Interviewer: What is the target?

Designer: A DUF1893 domain-containing protein from a Bacillota bacterium, possibly just one domain of it. The site spans a helix near the start of the chain, a nearby strand and adjoining loops.

Interviewer: The target sequence is: MENRDLALTAFALQKGYSLVLMKEGKLIAAKQGRGIRPLLELIEEDKGQLQGAYLGDKIFGRAAAFLAAYAGFAGVYARVISKPALDILRKYGIEVAFALQVPAILNREETGLCPMETLSATFNRLEEAPGKIREKLRELQQPGLVGKNGAEANNS

The starting minibinder, 66 residues long, is: NSEEELKARLAGMTEEEQVALMERMFKDGSFDQAFDVAMYLYFKDPNHPTVQRMFRAFGEVLQKAQ

How do they meet?

Designer: Mainly through the binder's third and fourth helices. Every structure and verdict on binding here comes from computation, with nothing measured.

Interviewer: The first mutant changes binder Glu60 to Gln and Gln63 to Ala.

Designer: It ranks better and becomes the incumbent, the design to build on. Ala63 gives up a hydrogen bond to the target's Glu2 backbone and contact with Asn3, but still meets Arg4, which position 60 only grazes. Elsewhere, binder Asp32 gains a salt bridge to target Lys15. Neither substitution can be credited alone.

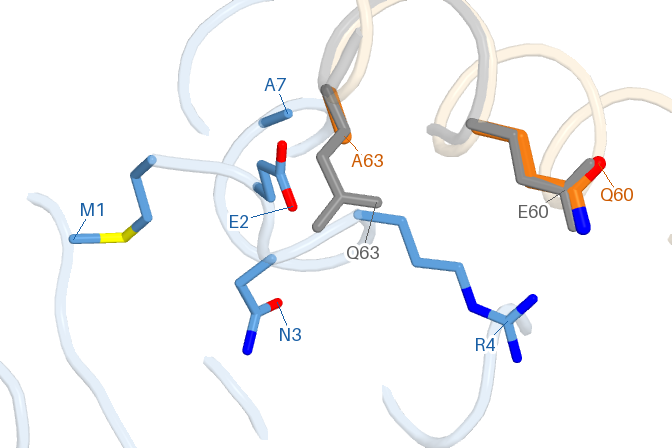
Gln63 to Ala and Glu60 to Gln near target Glu2, Asn3 and Arg4, with old side chains gray, new ones orange and target residues blue. Dashes in these pictures mark polar contacts in a single prediction; a bond that most other predictions lack is treated as absent in the text.

Interviewer: What about Phe35 to Asn with Gly59 to Phe?

Designer: Affinity is expected to fall sharply, and no reliable pose emerges. Phe35, in the third helix, covered target Leu8, Phe11, Ala12 and Lys15, a largely nonpolar patch ill suited to asparagine. Gly59, in the fourth, lies close to the target's helix, perhaps too close for a ring.

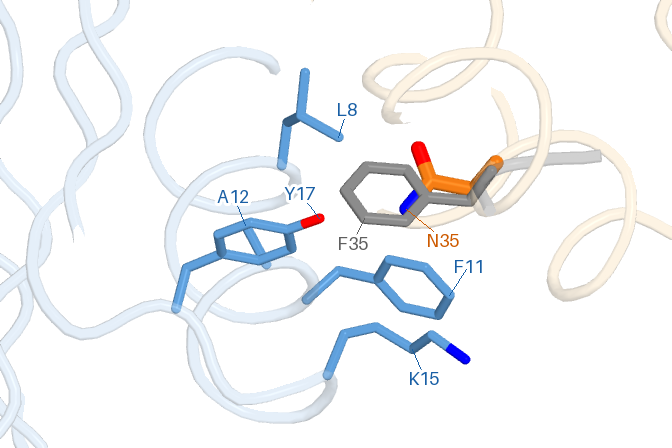
Phe35 to Asn, overlaid on the earlier pose, by target Leu8, Phe11, Ala12 and Lys15.

Interviewer: And Gln60 to Asp with Leu62 to Gln?

Designer: That ranks far worse. Asp60 forms a salt bridge with target Arg4, but Gln62 loses target Leu8 and sets a polar amide against Ala7 and Phe11, probably the costlier change.

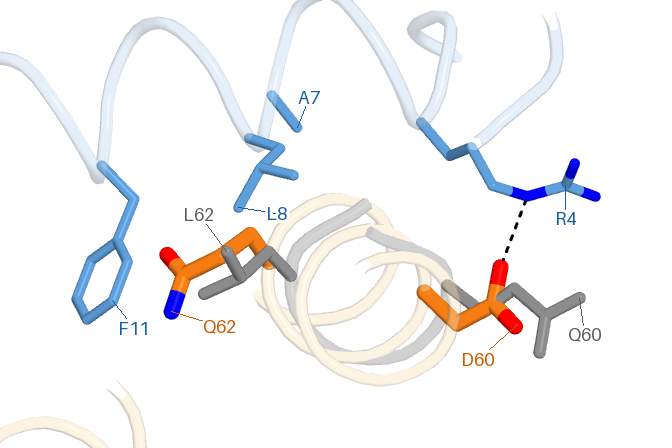
Leu62 to Gln and Gln60 to Asp near target Arg4, Ala7, Leu8 and Phe11.

Interviewer: Gln52 to Glu and Leu62 to Ile?

Designer: The mutant ranks much worse, with its placement uncertain. Gln52 lay against target Lys26 and hydrogen-bonded to the Leu27 backbone; glutamate lacks its amide donor. Isoleucine remains nonpolar, but branches nearer the backbone and may fit differently.

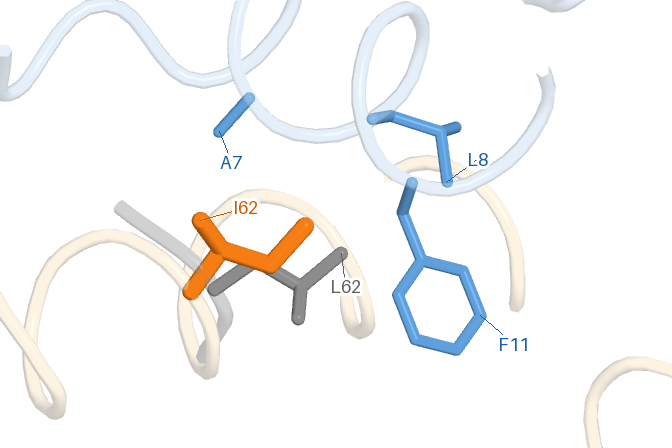
Leu62 to Ile, overlaid on the earlier pose, by target Ala7, Leu8 and Phe11.

Interviewer: How about Gln52 to Met with Gly59 to Asp?

Designer: A large loss of affinity is expected, with no dependable pose. Methionine cannot replace glutamine's hydrogen bond, and aspartate may force bulk and charge into the gap by target Leu8.

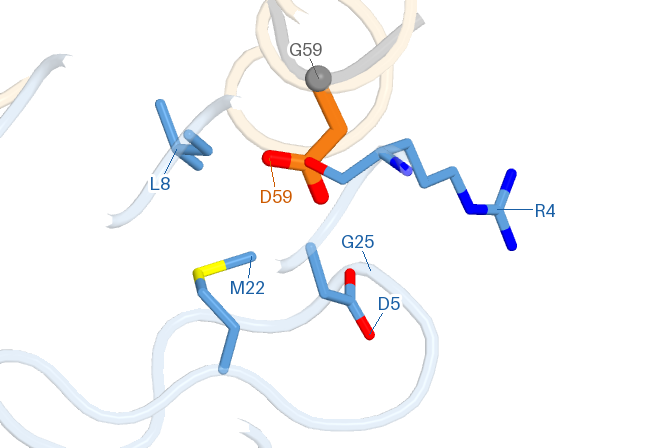
Gly59 to Asp, overlaid on the earlier pose, near target Arg4, Asp5 and Leu8.

Interviewer: Met39 to Ala and Phe55 to Asp?

Designer: Far worse in rank, and the pose is unresolved. Met39 touched target Tyr17 and Leu27, while Phe55 bridged target Leu8 and Leu27. Shrinking one and charging the other plausibly dismantles the hydrophobic centre.

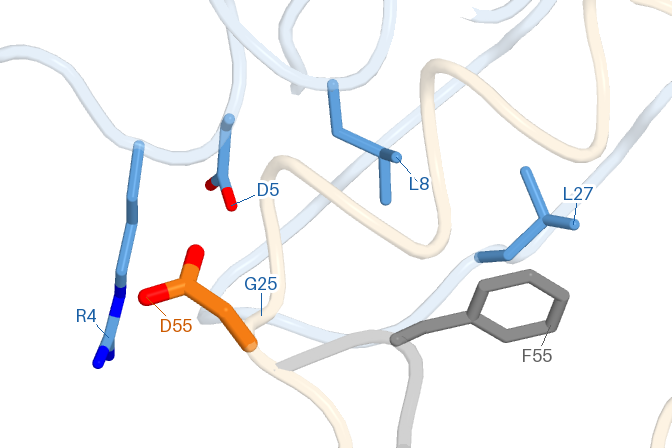
Phe55 to Asp, overlaid on the earlier pose, near target Leu8 and Leu27.

Interviewer: Suppose we change Phe35 to Tyr and Arg56 to Asp.

Designer: The pair is expected to reduce affinity greatly, leaving no trustworthy pose. Tyrosine's hydroxyl may not suit the patch around target Phe11, and aspartate lacks the reach of Arg56, which rested on target Gly25.

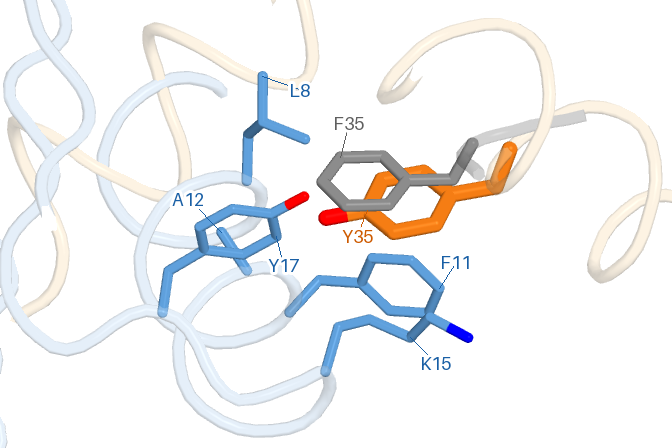
Phe35 to Tyr, overlaid on the earlier pose, by target Leu8, Phe11 and Lys15.

Interviewer: What of Tyr42 to Trp with Gln60 to Glu?

Designer: This is expected to enhance affinity, and both carry forward. Tyr42, in the third helix, touched target Leu27. Tryptophan's broader ring lies along the strand from Leu27 to Ala30 and hydrogen-bonds to the Leu27 backbone. The restored Glu60 forms a salt bridge with target Arg4. Either may help, despite binder Asn47 losing its hydrogen bond to target Lys26.

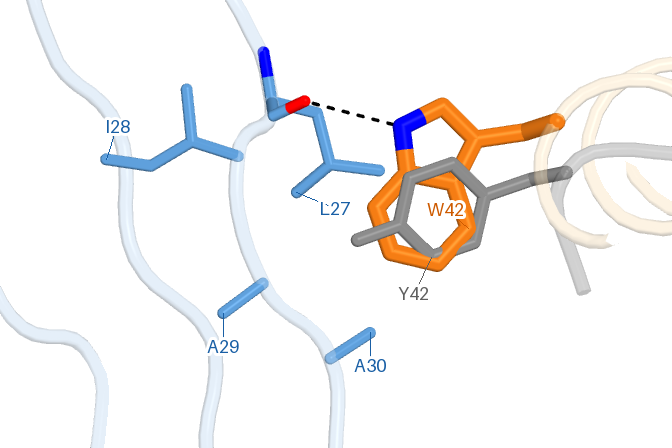
Tyr42 to Trp beside target Leu27, Ile28, Ala29 and Ala30.

Interviewer: Gln52 to Val and Arg56 to Tyr?

Designer: It ranks worse. Tyr56 keeps arginine's contact with target Arg4 and adds a hydrogen bond, but Val52 no longer holds target Lys26 or the Leu27 backbone. That loss may outweigh the gain.

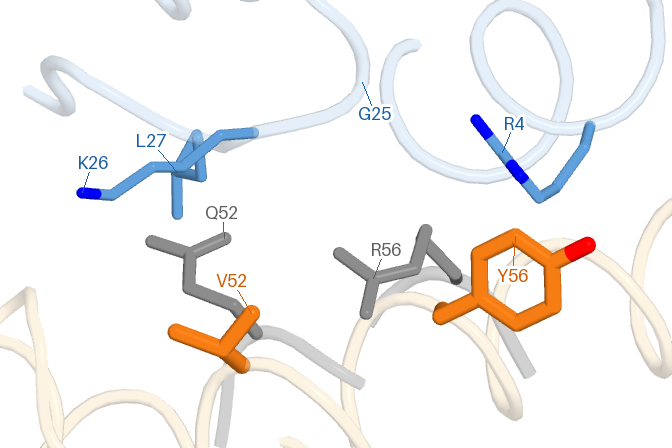
Arg56 to Tyr and Gln52 to Val near target Arg4, Lys26 and Leu27.

Interviewer: Then Glu60 to Asn with Leu62 to Ala?

Designer: Predicted affinity drops steeply. Neutral Asn60 touches target Arg4 without the salt bridge, and Ala62 reaches target Ala7 but no longer Phe11. Binder Phe35 also loses target Leu8, suggesting looser packing along that helix.

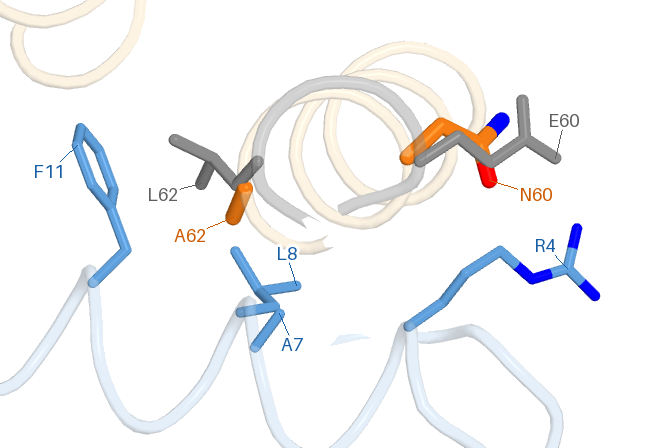
Leu62 to Ala and Glu60 to Asn near target Arg4, Ala7 and Phe11.

Interviewer: Phe35 to Trp and Phe43 to Trp?

Designer: Together they rank far worse. Trp35 keeps its target neighbours and adds Tyr17, but Trp43 only skims Tyr17, where phenylalanine sat firmly, and binder Trp42 loses target Ile28. Crowding is possible, though the contacts hardly explain so large a drop.

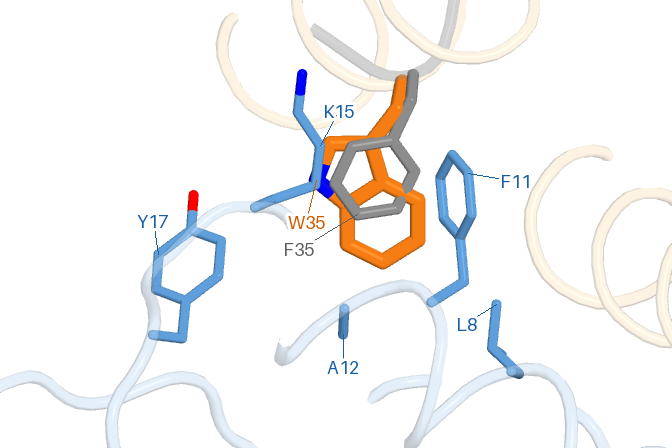
Phe35 to Trp by target Leu8, Phe11, Lys15 and Tyr17.

Interviewer: How do Asp32 to Tyr and Met39 to Gly fare?

Designer: They are expected to reduce affinity severely, and no clear pose remains. Tyrosine cannot form the salt bridge to target Lys15. Glycine removes the side chain that met target Tyr17 and Leu27, and may destabilize the binder's third helix.

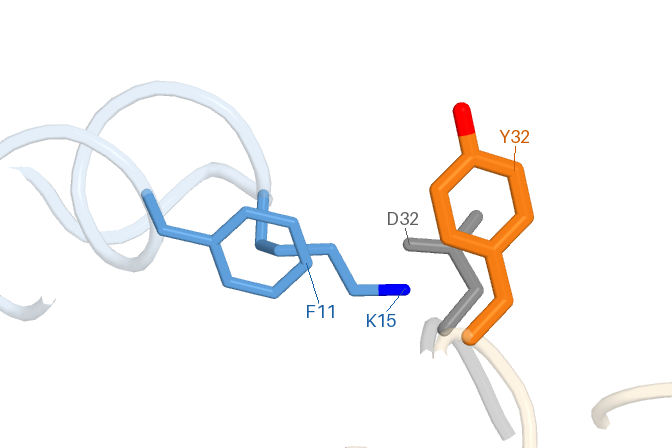
Asp32 to Tyr, overlaid on the earlier pose, near target Phe11 and Lys15.

Interviewer: Pro46 to Glu with Arg56 to Asp?

Designer: That mutant ranks much worse, and the binder shifts. Pro46, in a loop, only brushed target Leu27, while Arg56 lay against target Arg4. Neither new acid finds a lasting partner, and binder Glu60 loses Arg4 too.

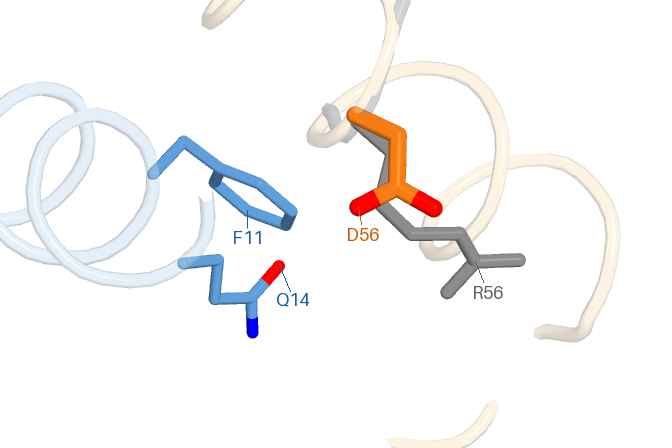
Arg56 to Asp, with the old binder overlaid on the new pose, and target Phe11 and Gln14.

Interviewer: And Val37 to Ala with Phe55 to Leu?

Designer: It ranks better and takes over as the incumbent. Position 37 stays clear of the target, and Leu55 still bridges target Leu8 and Leu27. Smaller side chains may let the helices settle differently: binder Phe43 gains target Ala30, although Glu60 loses its salt bridge. Which substitution helps is unclear.

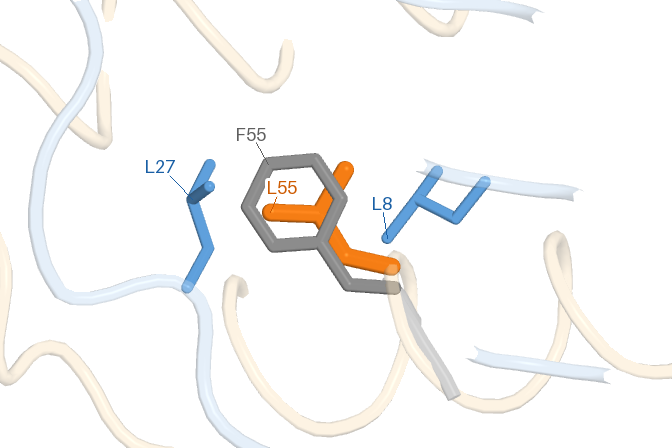
Phe55 to Leu beside target Leu8 and Leu27.

Interviewer: Asp32 to Glu and Phe58 to Leu?

Designer: These are expected to reduce affinity. Glu32 keeps the salt bridge to target Lys15 and reaches Phe11, but Leu58, in the fourth helix, loses phenylalanine's contact with Phe11. Salt bridges gained elsewhere apparently fail to offset the poorer packing.

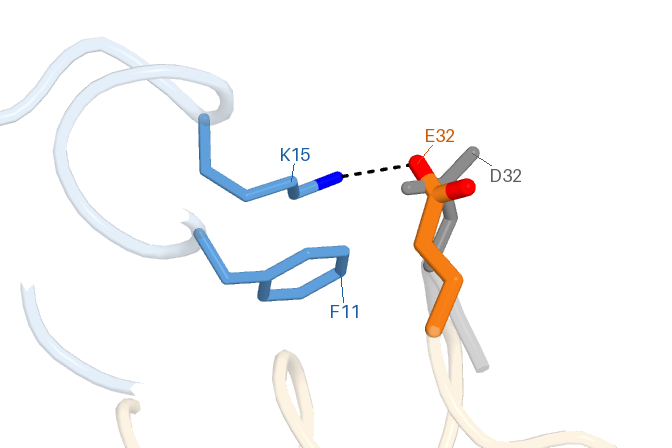
Asp32 to Glu near target Phe11 and Lys15.

Interviewer: What about Phe43 to Tyr with Glu60 to Asp?

Designer: The rank is essentially unchanged, so the incumbent stays. Tyr43 retains target Tyr17 and hydrogen-bonds to the Ala30 backbone, while Asp60 forms a salt bridge with target Arg4. Polar bonds may merely repay the cost of displacing water. Asp60 being tolerated here also points to Gln62 as the earlier problem.

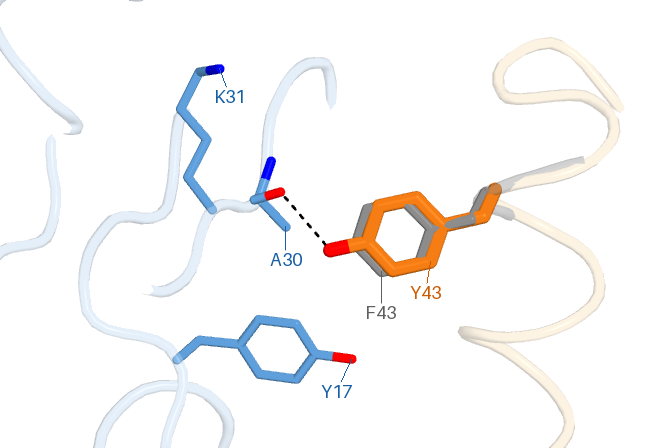
Phe43 to Tyr near target Tyr17, Ala30 and Lys31.

Interviewer: Arg56 to Glu and Ala63 to Ile?

Designer: It ranks far worse. Arg56 sits near the like charge of target Arg4, so an acid looks attractive. Yet arginine also lies against that residue and hydrogen-bonds to the target's Gly25 backbone, whereas Glu56 scarcely reaches Arg4. Ile63 adds Arg4 to its contact with target Asn3, but binder Phe58 loses target Phe11. Either substitution could be responsible.

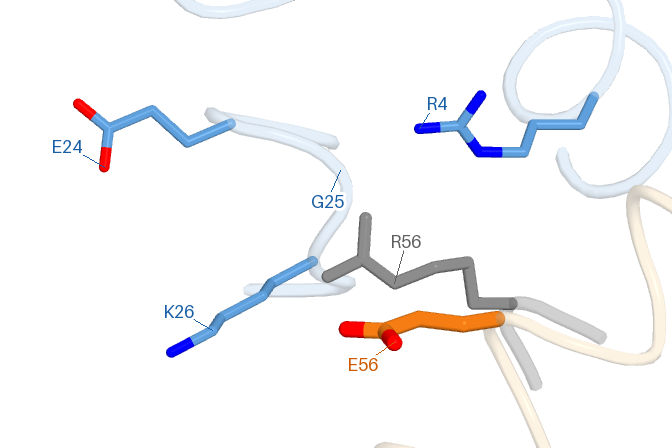
Arg56 to Glu near target Arg4, Glu24, Gly25 and Lys26.

Interviewer: Which design comes out best?

Designer: The one carrying Val37 to Ala, Tyr42 to Trp, Phe55 to Leu and Gln63 to Ala, with Glu60 back as it began. It ranks far better than the start, and its interface is confidently predicted.

Its sequence is: NSEEELKARLAGMTEEEQVALMERMFKDGSFDQAFDAAMYLWFKDPNHPTVQRMLRAFGEVLAKAQ

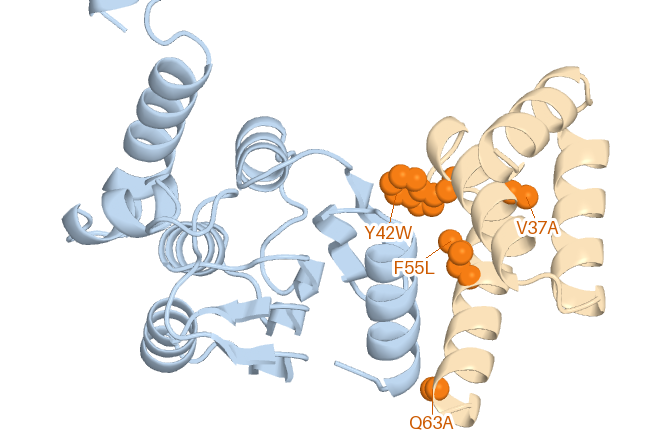
The final complex, target pale blue and binder pale orange, with side chains that differ from the start as orange spheres.

Interviewer: So what does this target want?

Designer: The predictions favor a well-fitted hydrophobic surface: binder Phe35, Phe58 and Leu62 around target Phe11, Met39 between target Tyr17 and Leu27, and Leu55 between target Leu8 and Leu27. Along the strand they favor binder Trp42, Phe or Tyr at 43, and the amide of Gln52. At the edges, they favor binder acids at 32 and 36 facing target Lys15, Arg56 reaching the target's Gly25 backbone, and small residues at 59 and 63.

Since substitutions came in pairs, each preference is an inference. The predictions argue against polar or much smaller residues in the hydrophobic centre, against replacing Phe35 even with another aromatic, against acids at 56, and against trading good packing for extra salt bridges.